Student: How can a binder grip a helix rich in glycine and alanine, with so few side chains to hold? This site belongs to a nuclear transport factor 2 family protein from Polaromonas sp.

Target: MTPNMTPHALWTRYAGIWSADPATRASELQACLHEDCSYSDVNGQLVGQAALSAYMGGFQGAMSGAQFHILSAAEHHGRSLSVWELRGTGNAVLQSGKSFAALSPDGRLQHITGFFDSAIEAAR

Starting minibinder: DLEEILREFEKELSKLSRREQEQILSMFFSFFDIFMKKVFRYLKEHGESMTESEKEEFVKEASESFRRMVESFLELIKAAAKRQ

Structure prediction before any mutation:
């Protein structure tokens, strides 16, 4: 039953899109995200799956060979948080951070916000 | 043709609001910065030991990655324009 994926499984599938074959990106976005989705990080904000798909393509151009790994995830009251690392060749950790999302009623990610650990640390 | 793609990038970007242009450029240059740091680090760590063939292959791969990044951001710009 797809709508009842664990938080970890959902975030892992979503994270995988960032490094997956571009040919699969549209179907994986539909599986993981609500149609009325948004994405933001320190660099900007995007609305809709098409914009996010293009941004993921830019990521793949800049960060070929890098993959996100979900270390942990939790949810409560229609919201979910994941803890991740971006790993490159040889499992070198290139970045780490946290991502938060509102969940849609059918359990997909909807409004995603990401924070790099380096930005969180600098704000202390 | 990189020149043509960059001209199209500039043309399509100019159709967006100034705020959207600034946001997209911020996103683009953050990825470009990461890309260039990765290229520089690799050349610093391996450049002296690379053969000429290995250097040519590396430059080709880096150029292709940059082209893909520019093409992806052109798609992002076009997606933003459709929402308007």
């Amino acid at each position: 039953m797809t709508p009842n994926m664990t938080p970890h499984a959902l975030w892992t599938r979503y994270a995988g899109i960032w490094s997956a074959d571009p040919a699969t990106r549209a179907s994986e976005l539909q599986a993981c995200l609500h149609e009325d989705c948004s994405y933001s990080d320190v660099n900007g904000q995007l609305v809709g799956q098409a914009a996010l798909s293009a941004y993921m393509g830019g990521f793949q151009g800049a960060m070929s060979g890098a993959q996100f790994h979900i270390l942990s995830a939790a949810e409560h009251h229609g919201r979910s948080l994941s803890v991740w690392e971006l790993r490159g060749t040889g499992n070198a950790v290139l970045q780490s951070g946290k991502s938060f999302a509102a969940l849609s009623p059918d359990g997909r990610l909807q409004h995603i916000t990401g924070f790099f650990d380096s930005a969180i640390e600098a704000a202390r | 043709d990189l020149e043509e793609i960059l001209r199209e990038f500039e043309k399509e970007l100019s159709k967006l609001s100034r705020r959207e242009q600034e946001q997209i450029l911020s996103m683009f240059f953050s990825f470009f910065d990461i890309f260039m740091k990765k290229v520089f680090r690799y050349l610093k760590e391996h450049g002296e030991s690379m053969t000429e063939s290995e250097k040519e292959e590396f430059v080709k791969e880096a150029s292709e990655s940059f082209r893909r990044m520019v093409e992806s951001f052109l798609e992002l710009i076009k997606a933003a324009a459709k929402r308007q």

Tutor: Small residues leave backbone exposed, so shape matters. The binder's second and third helices cover this surface and its neighbouring loops and strand. Every structure here is predicted, and the outcomes come from scoring those models rather than from measurement.

Student: The first trial changes the binder from K to Y at position 38 and S to G at position 72. The lysine hydrogen-bonds to target S64, the serine to the backbone of target G57 and G58. What happens?

Tutor: The modelled interaction gets weaker, so the start remains the parent, our best design so far. The tyrosine lies against target L94 and the glycine makes little contact. Lost hydrogen bonds may be responsible.

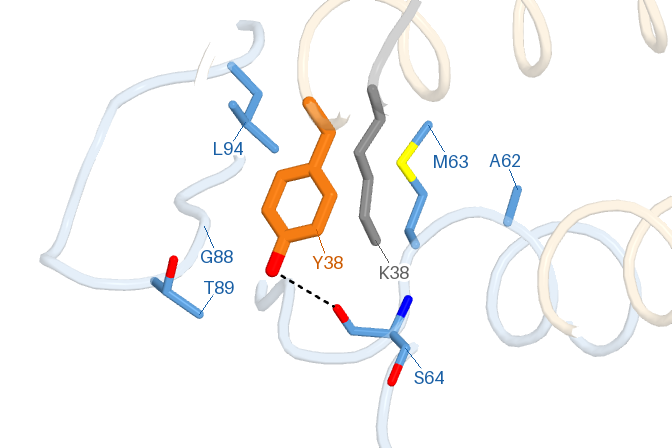
K to Y at position 38, old side chain gray and new orange, with target residues including S64 and L94 in blue. Throughout, dashed lines are the polar contacts of just the one model drawn; some don't hold up in repeat predictions, and the text doesn't count them.

Student: What about S to Y at position 65 and A to F at position 79? The serine grazes target G61 and S64; the alanine rests on target A51.

Tutor: That is far inferior by the score, with no reliable placement of the binder. Perhaps the rings lack room.

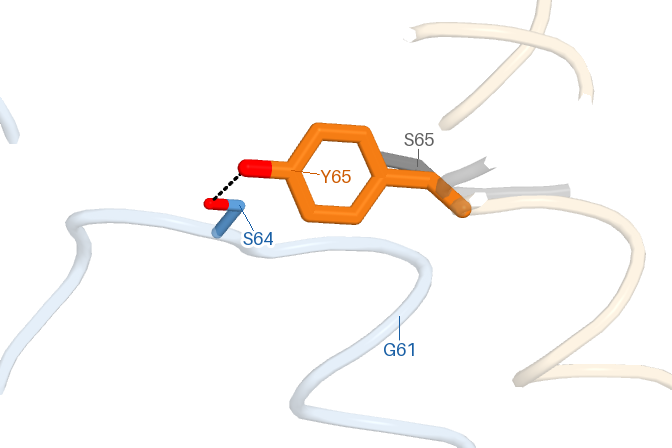
S to Y at position 65, near target G61 and S64.

Student: And M to Q at position 27 with I to M at position 34? The methionine covers target N43 through L46 and Y55; the isoleucine meets target M63.

Tutor: The modelled interface improves, making this the parent. Binder Q27 keeps target N43 and Y55, while binder M34 adds target F59. Flexible methionine may reach further into that hydrophobic patch, though either substitution could be responsible.

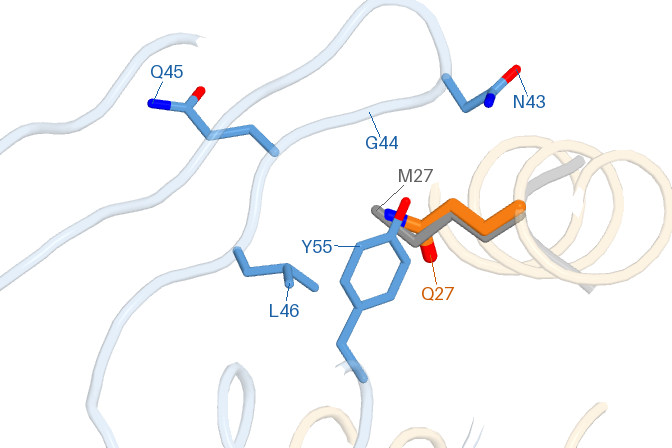
M to Q at position 27, near target N43 and Y55.

Student: Take Q to M at position 27, F to L at position 31 and K to Y at position 38. The glutamine contacts target N43 and Y55, the ring target Y55, G58, F59 and A62, and the lysine target S64.

Tutor: Together they are predicted to destabilize the complex greatly. Methionine regains target G44 and L46, but leucine misses target A62 and tyrosine only brushes target S64. Losing the broad ring at 31 may contribute.

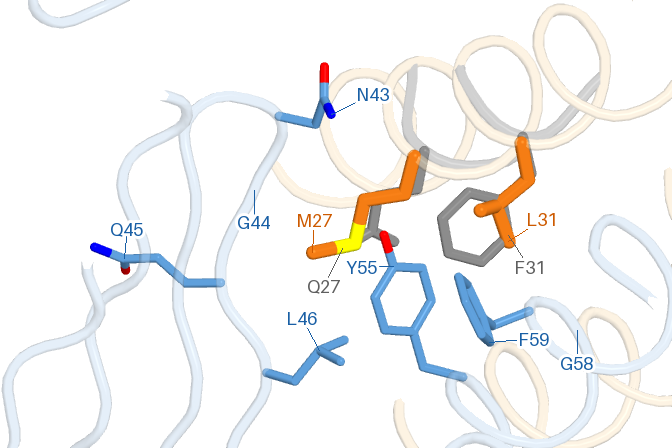
Q to M at position 27 and F to L at position 31, near target L46, Y55 and F59.

Student: What of R to Q at position 41 and L to P at position 76? The arginine skims target L94; the leucine nestles among target L46, A51 and A54.

Tutor: The modelled interface deteriorates sharply. Glutamine reaches target A92, but proline loses nearly all the leucine's packing and probably distorts the third helix.

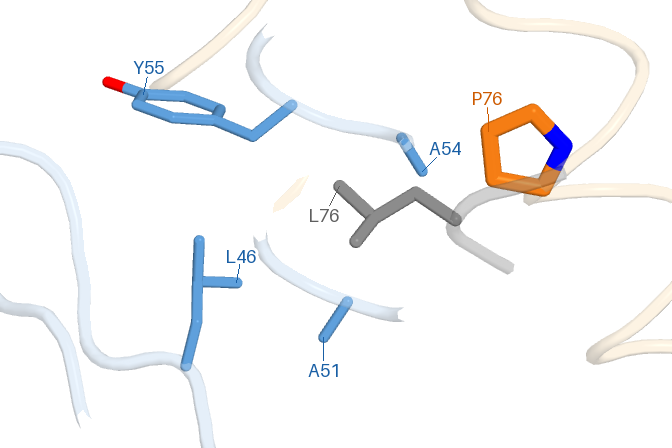
L to P at position 76, near target L46, A51 and A54.

Student: Consider S to G at position 26, M to I at position 34 and F to L at position 35. The serine hydrogen-bonds to target N43, the methionine touches target F59 and M63, and the ring covers target A62.

Tutor: The modelled interaction gets much weaker. Glycine loses the bond, isoleucine keeps only target M63, and leucine hardly reaches target A62. These losses plausibly add up.

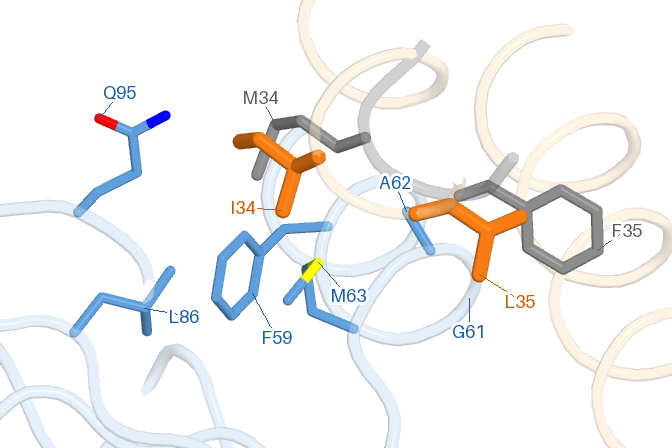
M to I at position 34 and F to L at position 35, near target F59, A62 and M63.

Student: How about K to R at position 38, S to R at position 72 and F to L at position 73? The first two bond to target backbone at S64 and G57; the ring meets target Y55 and G58.

Tutor: By the score this is far inferior, and its arrangement is uncertain. Crowding at 72 or losing the ring could explain it.

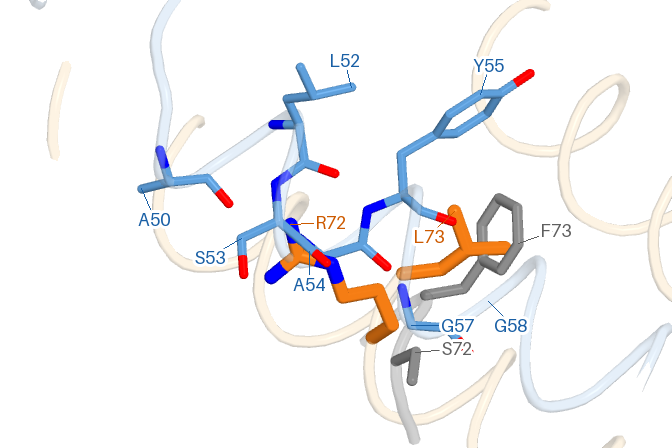
S to R at position 72 and F to L at position 73, overlaid on the parent's pose near target Y55, G57 and G58.

Student: Suppose S to Q at position 26, M to V at position 69 and L to F at position 76. The serine bonds to target N43, the methionine spans target G58, G61 and A62, and the leucine target L46, A51 and A54.

Tutor: This set is predicted to destabilize the complex severely. No dependable pose emerges, so contacts cannot identify the cause.

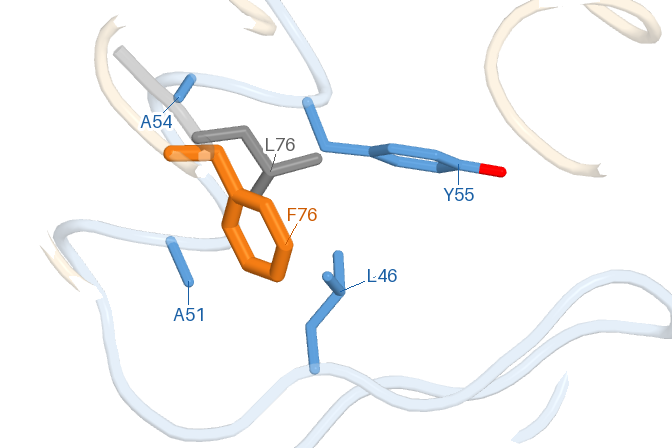
L to F at position 76, overlaid on the parent's pose near target L46, A51 and A54.

Student: And F to L at position 31 with K to V at position 38? The ring spans target Y55, G58, F59 and A62; the lysine bonds to target S64.

Tutor: The modelled interface deteriorates greatly. Leucine loses target A62, and valine trades the hydrogen bond for contact with target M63 and L94. Both trials with leucine at 31 suggest the ring matters, but both also replace the lysine.

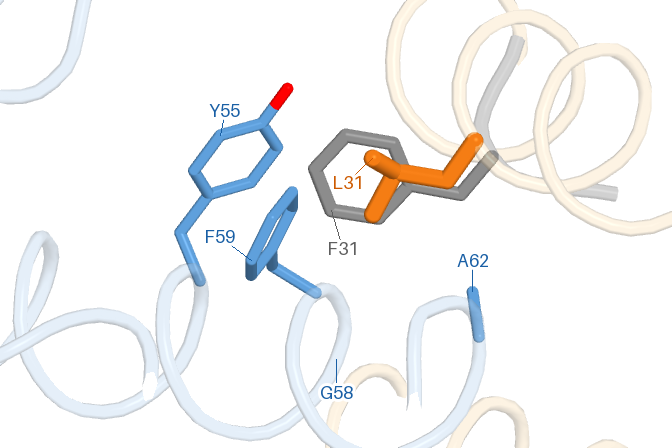
F to L at position 31, near target Y55, G58, F59 and A62.

Student: What follows from S to L at position 72 and L to V at position 76? The serine bonds to target G57; the leucine sits against target L46, A51 and A54.

Tutor: A much weaker modelled interaction, with no trustworthy pose. Leucine may crowd the target helix, while the shorter valine may leave a gap.

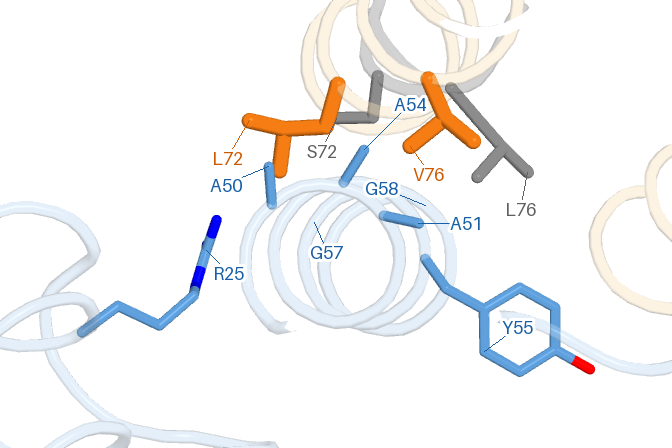
L to V at position 76 and S to L at position 72, overlaid on the parent's pose near target A51, A54 and G57.

Student: What about R to Q at position 83 alone? The arginine just grazes target V47.

Tutor: It is superior by the score and becomes the parent. Glutamine hydrogen-bonds to the backbone of target V47, probably securing the end of the binder's helix against that strand.

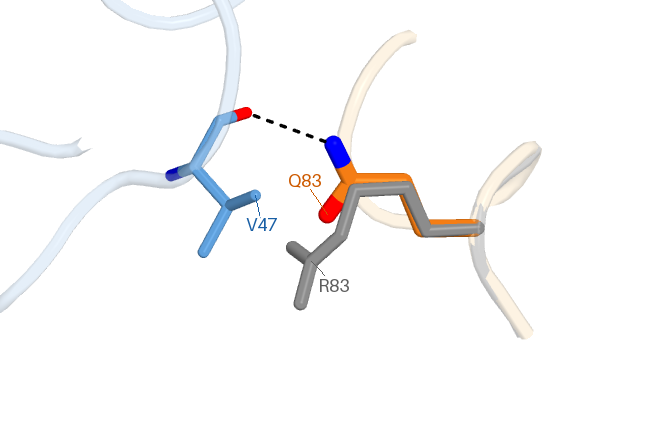
R to Q at position 83, beside target V47.

Student: Now M to L at position 69, S to G at position 72 and A to T at position 79. The methionine covers target G58, G61 and A62, the serine bonds to target G57, and the alanine meets target A51.

Tutor: These are predicted to stabilize the complex, and all carry forward. Leucine keeps target G58 and A62, glycine makes only faint contact, and threonine adds target A50. Binder E75 also gains target A54. The helices may fit more snugly, but no substitution earns sole credit, and the same glycine appears in the unfavorable first trial.

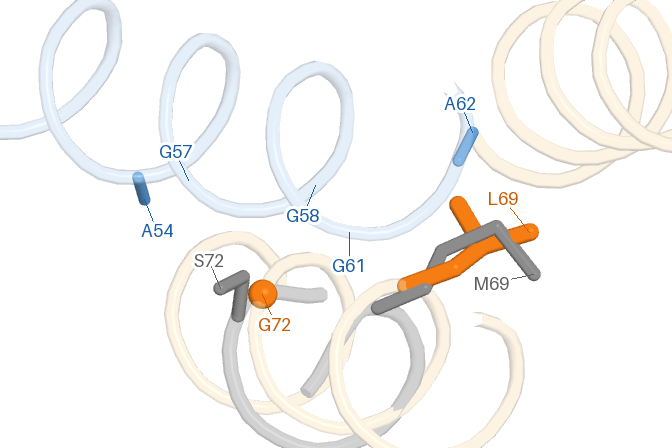
M to L at position 69 and S to G at position 72, near target G57, G58 and A62.

Student: And S to T at position 26 with F to T at position 35? The serine bonds to target N43; the ring lies over target A62.

Tutor: The modelled interaction gets weaker. Binder T26 touches target N43 without the bond, binder T35 bonds to the backbone of target A62, and binder K38 loses contact with target M63. The new bond apparently cannot repay those losses.

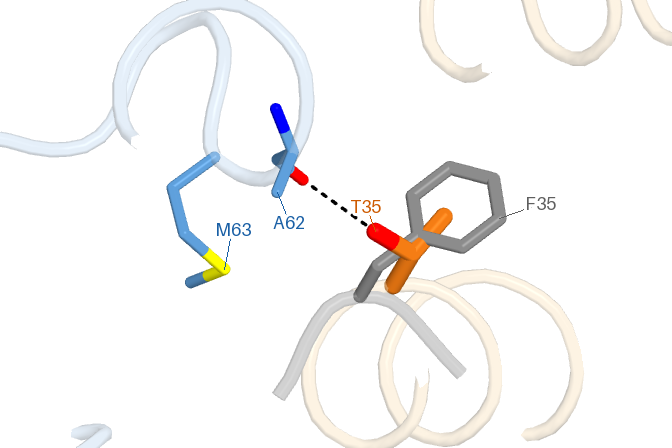
F to T at position 35, near target A62 and M63.

Student: What does F to Y at position 73 do? That ring rests on target Y55 and G58.

Tutor: The modelled interface deteriorates severely, leaving the binder's placement uncertain. The only addition is a hydroxyl, which may lack room or a polar partner.

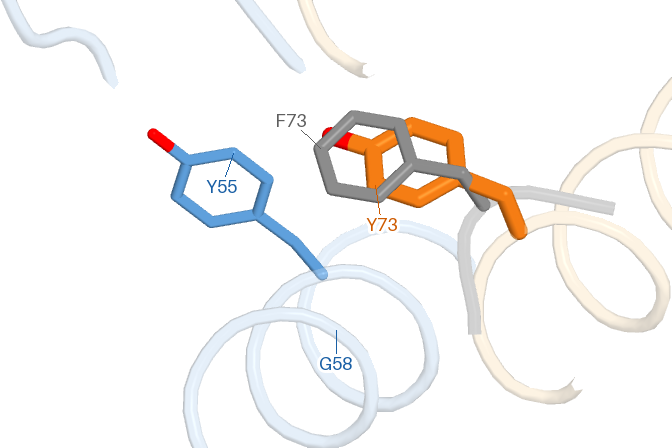
F to Y at position 73, near target Y55 and G58.

Student: How about L to M at position 6 and R to E at position 19? Neither residue consistently touches the target.

Tutor: The score is essentially unchanged, and the parent stays. Neither replacement makes steady contact, which probably explains why.

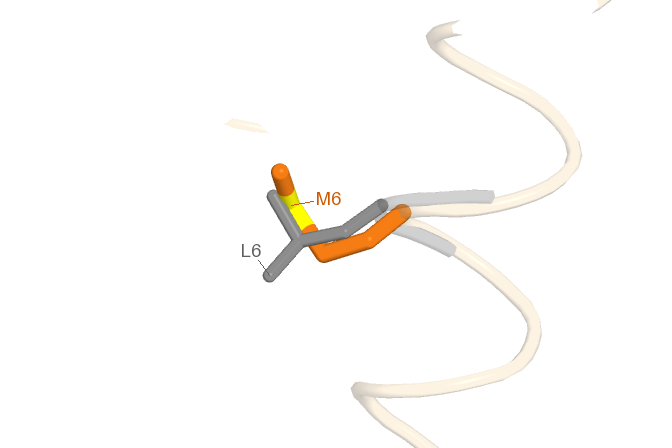
L to M at position 6, with no target residue close enough to draw.

Student: And F to D at position 73, again replacing the ring against target Y55 and G58?

Tutor: That is far inferior by the score. Aspartate scarcely reaches target G58. Together with the tyrosine result, this suggests the spot needs a closely fitting nonpolar group.

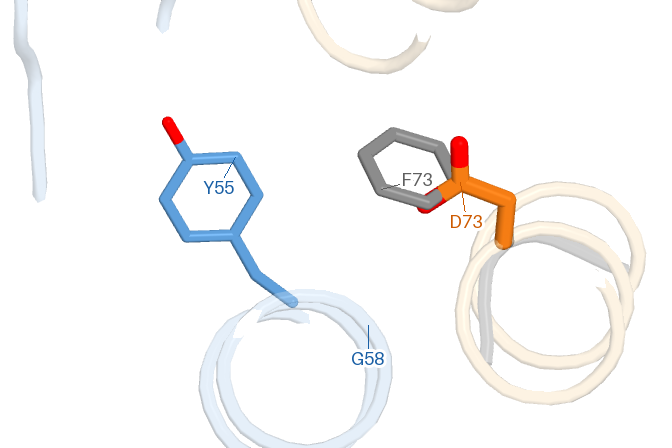
F to D at position 73, near target Y55 and G58.

Student: Which design comes out best?

Tutor: The one from trial 12, which also carries the substitutions of trials 3 and 11. It is far superior to the start by the score, with a confidently predicted interface.

Final sequence: DLEEILREFEKELSKLSRREQEQILSQFFSFFDMFMKKVFRYLKEHGESMTESEKEEFVKEASESFRRLVEGFLELIKTAAKQQ

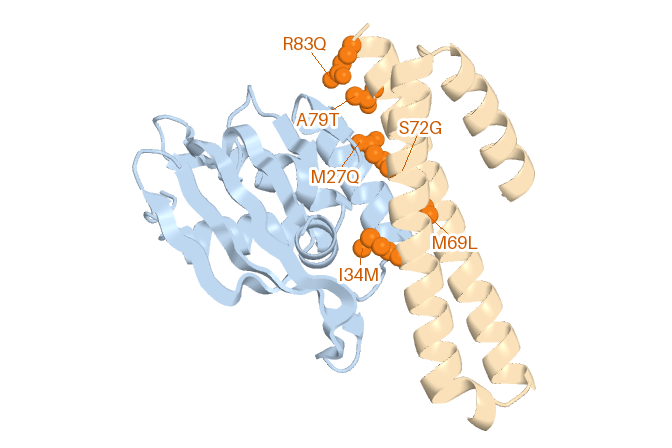
The final complex, target pale blue and binder pale orange, with side chains that differ from the start as orange spheres.

Student: So what does this target want from a binder?

Tutor: The predictions favor a nonpolar centre: binder F31 and F73 over target Y55 and G58, binder M34 against target F59 and M63, binder F35 and L69 on target A62, and binder L76 among target L46, A51 and A54. Small residues at binder positions 72 and 79 seem to suit the close approach to the target helix.

Around that centre, they favor polar side chains: binder S26, Q27 and S30 beside target N43, and binder Q23, K38, S65 and Q83 bonding to target backbone. Only positions 73 and 83 are tested singly, so the rest is less certain. The models argue against tyrosine or aspartate at 73 and, more tentatively, against removing the rings at 31 and 35, adding bulk at 65, 72 or 79, or putting proline in the contacting helix.